Scientist: The target is a CheY-like response regulator receiver domain from Methanomicrobiales: MAYRILLMDDEPAICEITGILLKKLGYDPTIAVTGEEALAEYKKGRENGNPYDVIILDLTIPGGMGGREVISIIRESDPDVKVLVSSGDLSDPAIISYADYGFSGVLAKPYNKVGLDQAIKSVLSS

The starting binder is a nanobody: EVQLVESGGGVVQPGGSLRLSCVASRIISSDNYMAWYRQTPGNQRDWLATITDRRKQVYADSVKGRFTVSRDNAKNTVYLQMNSLRPEDTALYYCRDIDDNYWGQGTLVTVSS

Predicted starting complex, target first:
């Protein structure tokens, strides 16, 4: 069974490229382009007994819920799901102190296939 | 089928307050997440606030500290208390049931002196 990965990012190029990379790595990706879609997918997986193994949240979504807001909602009822926060701004407190926000790890932008795989495996093994 | 109806919009002076209501035509599951958005002409709807089934509230930075979302499941109603209103808050305000993807028709808020 392939690990199920939920990716939240509003940039079409990132979603397309990362989706391809995840499939090549043997993961089962689902893409959400908004925080609302990510939350709906997350809840649906839990309710159907088929939860995501790793969630990757872009820190900032213009005009919508970003990674900070989404993780605070998820952790209200789920302390265990593995969540990576992704950002190009590595000086942000949510990146520096990611565990305090409820994140399991960081996926720094830009990333390639190796970096993506390493970040996912790191949170799955922890 | 669920219909969401917003009300409470109107004209208010800067610094004023309004309380918006969003009433569902049928009982909304208490497990559903509910949210408020606003829209100005020519722009997409901007998320403002979400309230979860356990009444956790999250807010966009632009309204944090000024707006409060709440819910009364017995009345099938979600509220948005808007304080310290600014001209920039002038918009059409929508509520949304996130889980089932229902939207209201909107209620207009105008903030002008």
């Amino acid at each position: 069974m392939a690990y199920r990965i939920l990716l939240m990012d509003d940039e079409p190029a990132i979603c397309e490229i990362t989706g391809i990379l995840l499939k090549k790595l043997g993961y089962d990706p689902t893409i959400a382009v908004t925080g609302e879609e990510a939350l709906a997918e997350y809840k649906k997986g839990r309710e159907n007994g088929n939860p995501y193994d790793v969630i990757i949240l872009d820190l900032t979504i213009p005009g919508g819920m970003g990674g900070r807001e989404v993780i605070s909602i998820i952790r209200e009822s789920d302390p265990d799901v593995k969540v990576l926060v992704s950002s190009g701004d590595l000086s942000d407190p949510a990146i520096i102190s990611y565990a305090d926000y409820g994140f399991s790890g960081v996926l720094a932008k830009p990333y390639n296939k190796v970096g993506l795989d390493q970040a996912i495996k790191s949170v799955l093994s922890s | 089928e669920v219909q969401l109806v917003e009300s409470g919009g109107g004209v208010v002076q800067p610094g004023g307050s309004l309380r918006l209501s969003c009433v569902a035509s049928r009982i909304i599951s208490s497990d559903n997440y509910m949210a408020w958005y606003r829209q100005t002409p020519g722009n997409q709807r901007d998320w403002l606030a979400t309230i979860t089934d356990r009444r956790k509230q999250v807010y966009a930075d632009s309204v944090k500290g000024r707006f409060t979302v709440s819910r009364d499941n017995a009345k099938n109603t979600v509220y948005l208390q808007m304080n310290s209103l600014r001209p920039e808050d002038t918009a059409l305000y929508y509520c949304r049931d996130i889980d089932d993807n229902y939207w209201g028709q909107g209620t207009l808020v105008t903030v002008s002196s």

Where do they meet?

Colleague: On target helices and a loop. Numbering runs sequentially along each chain, with no antibody scheme. Binder Tyr33 rests against target Leu39, Lys43 and Ile73, while CDR2 lies along target Glu69, Ser72, Ile73 and Glu76. CDR3 reaches target Glu36 and Lys43, and framework Trp47 meets the target's Gly63–Met65 loop. All structures and outcomes here are computed, without experimental confirmation.

Scientist: Each trial mutates the best design so far and is judged against it. Which direction does binding move with Tyr33→Phe + Tyr59→Asp?

Colleague: Downward, in the prediction. Phenylalanine removes the hydroxyl from a ring lying against the target, and aspartate adds negative charge near target Glu69. No reliable pose emerges to show which matters.

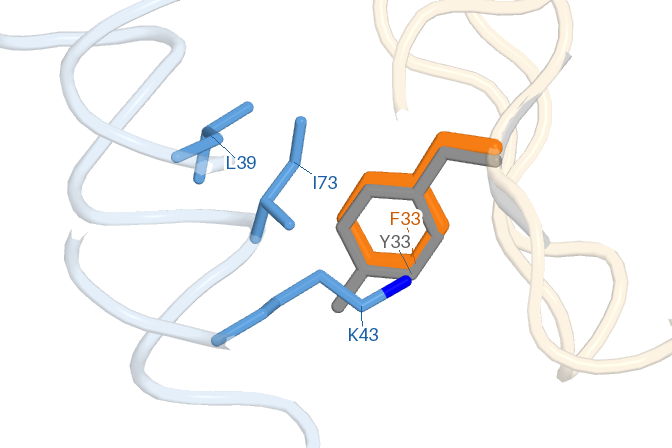
Tyr33→Phe near target Leu39, Lys43 and Ile73, with the old side chain gray, the new one orange and target residues blue. These views use one predicted model apiece and draw its polar contacts as dashes; the text follows the consensus of the predictions, so the two can differ.

Scientist: Would Thr52→His + Asp53→Tyr tighten or loosen the grip?

Colleague: Loosen it greatly, as modelled. Binder Thr52 fits against target Ile73 and hydrogen-bonds to target Glu76. Two larger side chains may crowd that spot, though their placement is uncertain.

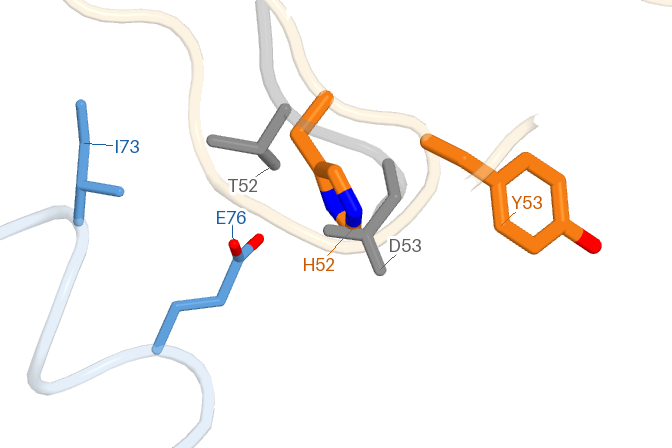
Thr52→His + Asp53→Tyr, laid onto the earlier pose, near target Ile73 and Glu76.

Scientist: Say we introduce Asn32→Lys + Arg96→Asn. Gain, loss, or no real change?

Colleague: A large predicted loss, with no dependable pose. The binder gives up a positive charge against target Glu36 and adds one near target Lys43, both plausibly unfavorable.

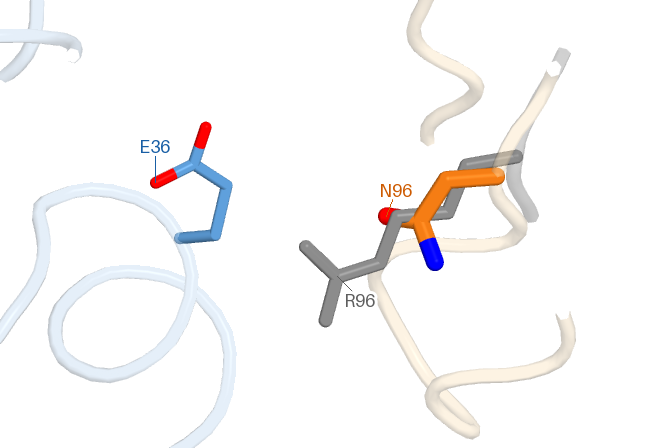
Arg96→Asn beside target Glu36.

Scientist: Is binding worse or better with Asp31→Ser + Arg55→Gly?

Colleague: Better, as computed, and both carry forward. Binder position 31 keeps its backbone hydrogen bond to target Lys43, and position 55 still only grazes target Glu76. However, binder Thr50 now meets target Ile73, and binder Lys56 gains a backbone hydrogen bond to target Glu76. Glycine's flexibility may let CDR2 settle, but neither mutation is isolated.

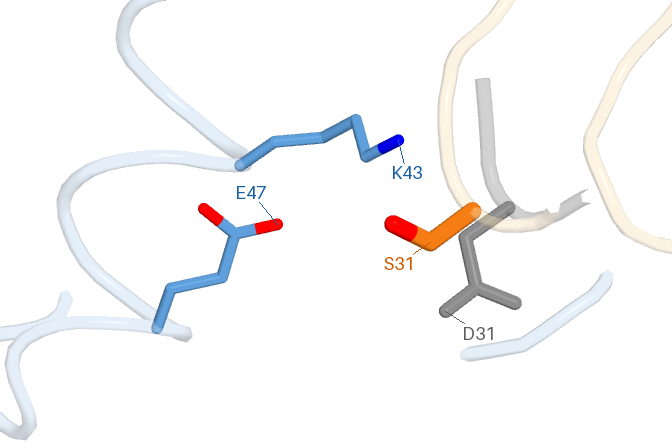
Asp31→Ser near target Lys43 and Glu47.

Scientist: Is Tyr33→Met + Thr52→Arg harmful or helpful to the complex?

Colleague: Very harmful, by prediction. Methionine replaces a rigid ring against target Leu39 and Ile73. Arginine could complement target Glu76, yet may be too long for threonine's niche. The pose is too uncertain to tell.

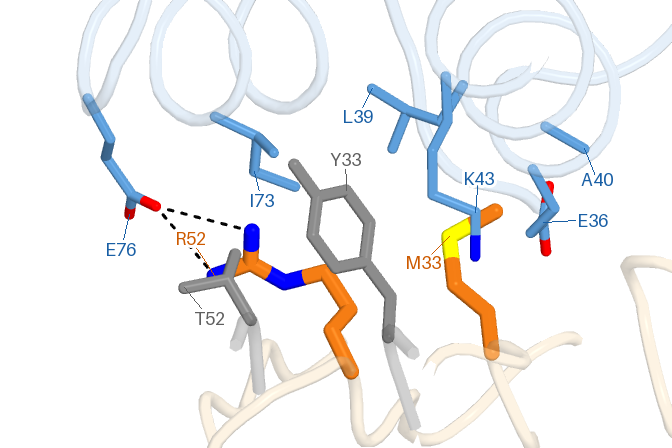
Tyr33→Met + Thr52→Arg near target Leu39, Lys43, Ile73 and Glu76.

Scientist: Which way does binding move with Tyr33→Gln + Ile98→Tyr?

Colleague: Sharply downward in the model, with no clear placement. Polar glutamine may suit target Leu39 and Ile73 poorly, while tyrosine may overfill the space isoleucine occupies against target Glu36.

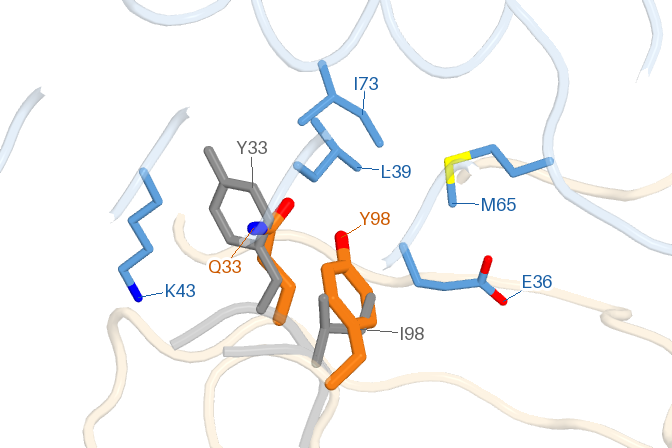
Tyr33→Gln + Ile98→Tyr near target Glu36, Leu39 and Ile73.

Scientist: Would Lys56→Pro + Ile98→Asn tighten or loosen the hold?

Colleague: Loosen it considerably, the prediction says, leaving the pose unresolved. Proline constrains the backbone where binder Lys56 hydrogen-bonds to target Glu76, and asparagine may not reproduce isoleucine's fit against target Glu36.

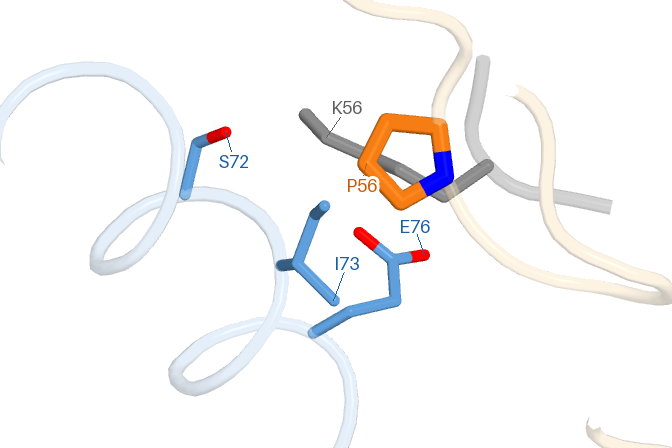
Lys56→Pro near target Ser72, Ile73 and Glu76.

Scientist: Say we engineer in Ser31→Asp + Asn32→Ser. Gain, loss, or no real change?

Colleague: No real change is predicted, so neither is kept. Binder position 31 bonds to target Lys43 through its backbone, which either residue can supply, and position 32 still only brushes that lysine.

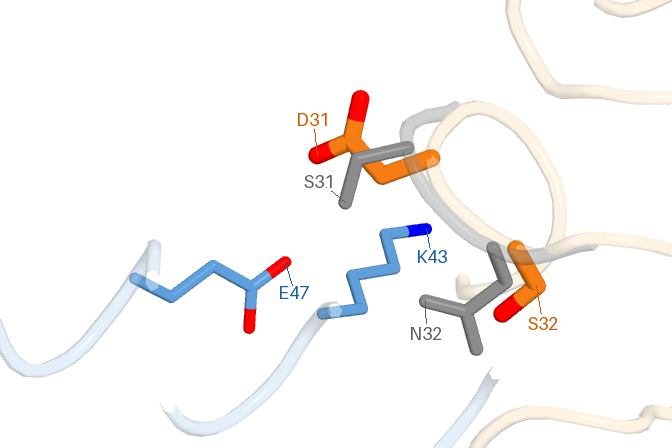
Ser31→Asp + Asn32→Ser near target Lys43 and Glu47.

Scientist: Is binding worse or better with Ser31→Asp + Tyr33→Trp?

Colleague: Far worse, as modelled. Tryptophan touches the same target residues as tyrosine, but binder Lys56 loses its backbone hydrogen bond to target Glu76. Since the previous trial tolerates binder Asp31, tryptophan's bulk is the likelier cause.

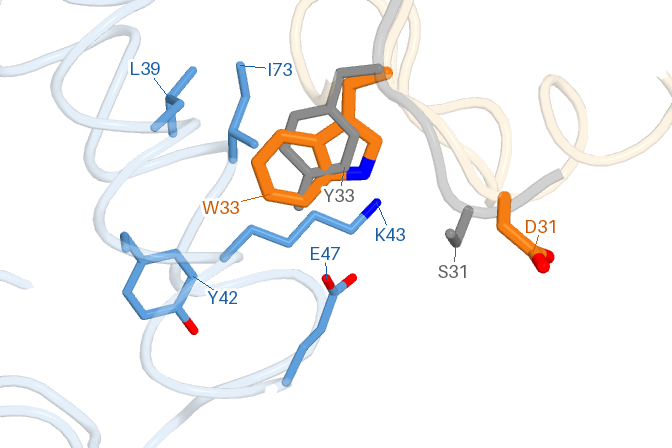
Ser31→Asp + Tyr33→Trp near target Leu39, Lys43 and Ile73.

Scientist: Is Ser30→Asn + Asn32→Asp harmful or helpful?

Colleague: Helpful, by prediction, and both stay. Binder Asp32 forms a salt bridge with target Lys43, which binder Asn30 now grazes and binder Tyr33 no longer leans on. That charge pairing probably outweighs the aspartate's closeness to target Glu47. Binder Asp99 also sheds its own like-charge contact with that glutamate.

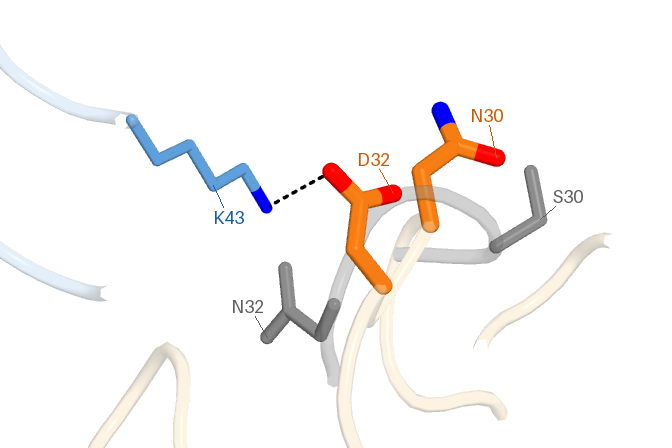
Ser30→Asn + Asn32→Asp beside target Lys43.

Scientist: Which direction does binding move with Lys56→Ser + Ile98→Arg?

Colleague: Steeply downward, as computed, without a trustworthy pose. Serine is probably too short to cover target Ser72 and Glu76 as lysine does. Arginine complements target Glu36 in charge, but may not fit isoleucine's space.

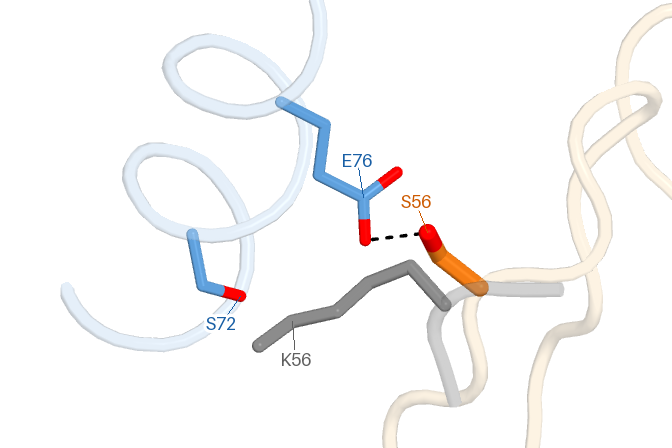
Lys56→Ser near target Ser72 and Glu76.

Scientist: Would Val58→His + Asp99→Tyr tighten or loosen the grip?

Colleague: Loosen it greatly, in the prediction. Tyrosine cannot keep the salt bridge to target Lys43, and histidine may crowd target Glu69 and Ile73 where valine fits. The new arrangement remains unclear.

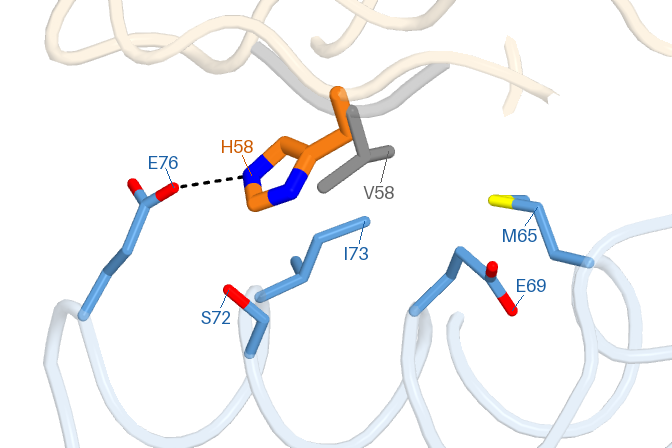
Val58→His near target Met65, Glu69 and Ile73.

Scientist: Suppose we make Tyr33→Arg + Ile98→Lys. Gain, loss, or no real change?

Colleague: A heavy computed loss, with no settled pose. Arginine brings charge toward hydrophobic target Leu39 and Ile73, where shedding water would be costly. Lysine replaces a compact, branched contact with target Glu36. Either could contribute.

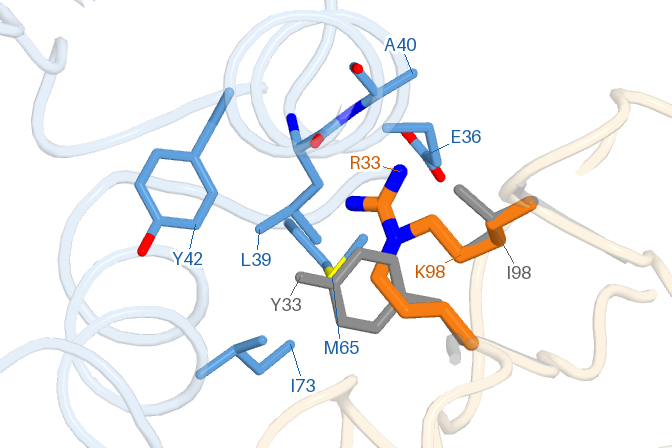
Tyr33→Arg + Ile98→Lys, laid onto the earlier pose, near target Glu36, Leu39 and Ile73.

Scientist: Is binding worse or better with Gly55→Arg + Arg96→Leu?

Colleague: Far worse by prediction, and the placement is doubtful. Binder Arg96 by now forms a salt bridge with target Glu36, which leucine cannot make. Restoring binder Arg55 may also stiffen CDR2.

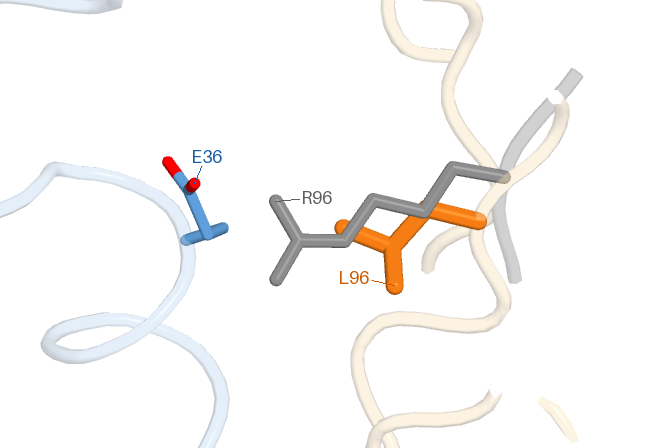
Arg96→Leu beside target Glu36.

Scientist: Is Tyr33→Leu + Asp53→Asn harmful or helpful?

Colleague: Helpful, as modelled, and both are kept. Leucine retains contact with target Leu39 and Ile73 and adds target Lys43, so a compact hydrophobic side chain seems to suit this patch. Binder position 53 has no lasting contact either way, though neutralizing it could ease repulsion from target Glu76. The gain comes despite binder Asp32 nearing that glutamate and binder Arg96 and Asp99 losing some packing.

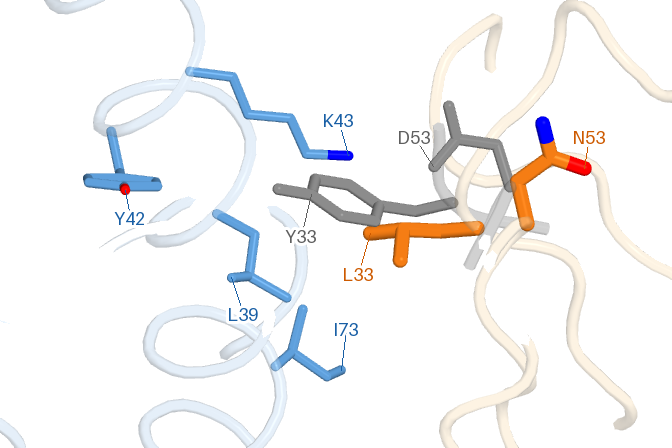
Tyr33→Leu + Asp53→Asn near target Leu39, Lys43 and Ile73.

Scientist: Which way does binding move with Lys56→Leu + Asp100→Asn?

Colleague: Upward, as computed, and both carry forward. Binder position 56 loses its backbone hydrogen bond but still covers target Ser72 and Glu76. It also reaches target Ile73, which binder Val58 releases. That hydrophobic contact may explain the gain, although binder Asn100, with no steady contact, could help by removing a charge.

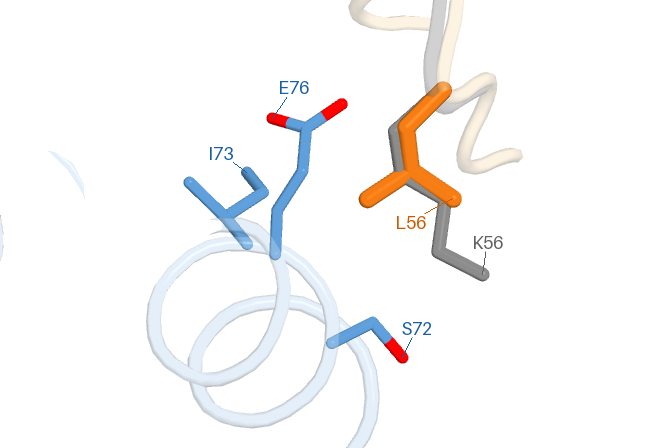
Lys56→Leu near target Ser72, Ile73 and Glu76.

Scientist: Would Thr52→Lys + Arg96→His tighten or loosen the hold?

Colleague: Loosen it greatly, the model suggests. Lysine gains a salt bridge to target Glu76 and a hydrogen bond to target Ile73's backbone. However, histidine loses the bridge to target Glu36, and binder Arg54 and Leu56 lose packing against target Glu76 and Ser72, respectively. Those losses apparently outweigh the new bonds.

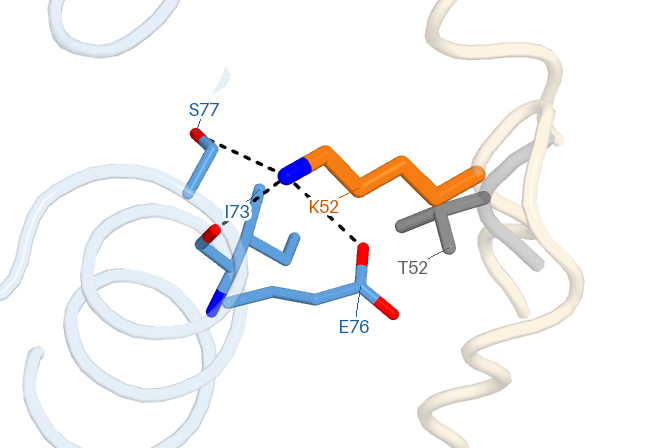
Thr52→Lys near target Ile73, Glu76 and Ser77.

Scientist: Which design is best overall?

Colleague: The one carrying Ser30→Asn + Asp31→Ser + Asn32→Asp + Tyr33→Leu + Asp53→Asn + Arg55→Gly + Lys56→Leu + Asp100→Asn. Its interface is confidently modelled, and its predicted binding is far better than the starting design's: EVQLVESGGGVVQPGGSLRLSCVASRIISNSDLMAWYRQTPGNQRDWLATITNRGLQVYADSVKGRFTVSRDNAKNTVYLQMNSLRPEDTALYYCRDIDNNYWGQGTLVTVSS

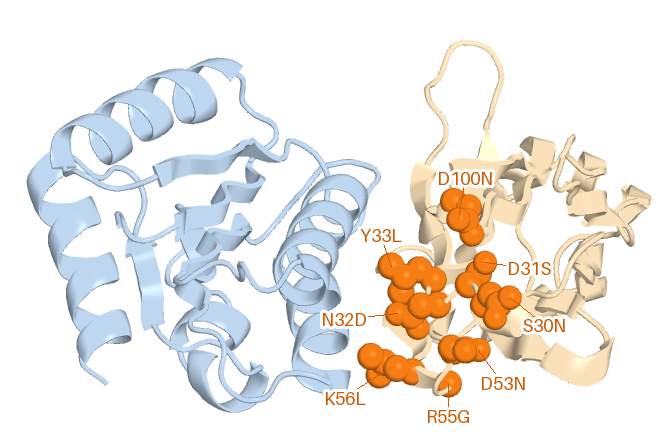
The final complex, with the target pale blue, the binder pale orange and side chains that differ from the start as orange spheres.

Scientist: What does this target want from a binder?

Colleague: The predictions favor compact hydrophobic contacts bordered by matched charges. Binder Leu33 covers target Leu39 and Ile73, while binder Leu56 and the small Thr52 lie against target Ile73 and Glu76, the threonine adding a hydrogen bond. Around them, acidic binder Asp32 and Asp99 pair with target Lys43, and basic binder Arg96 pairs with target Glu36, against which binder Ile98 rests. Binder Val58 supplies a small contact with target Glu69. Binder Tyr37, Trp47 and Arg54 hydrogen-bond to target Glu36, Gly63 and Glu76, respectively, though no trial varies them.

The predictions disfavor binders with bulkier residues at 52 or 58, tryptophan, glutamine or arginine at 33, proline or serine at 56, polar or charged replacements at 98, or lost salt bridges at 96 or 99. Hydrophobicity alone is no guarantee, since phenylalanine and methionine at 33 also appear in losing pairs. Because every trial changes two residues, these preferences remain inferences.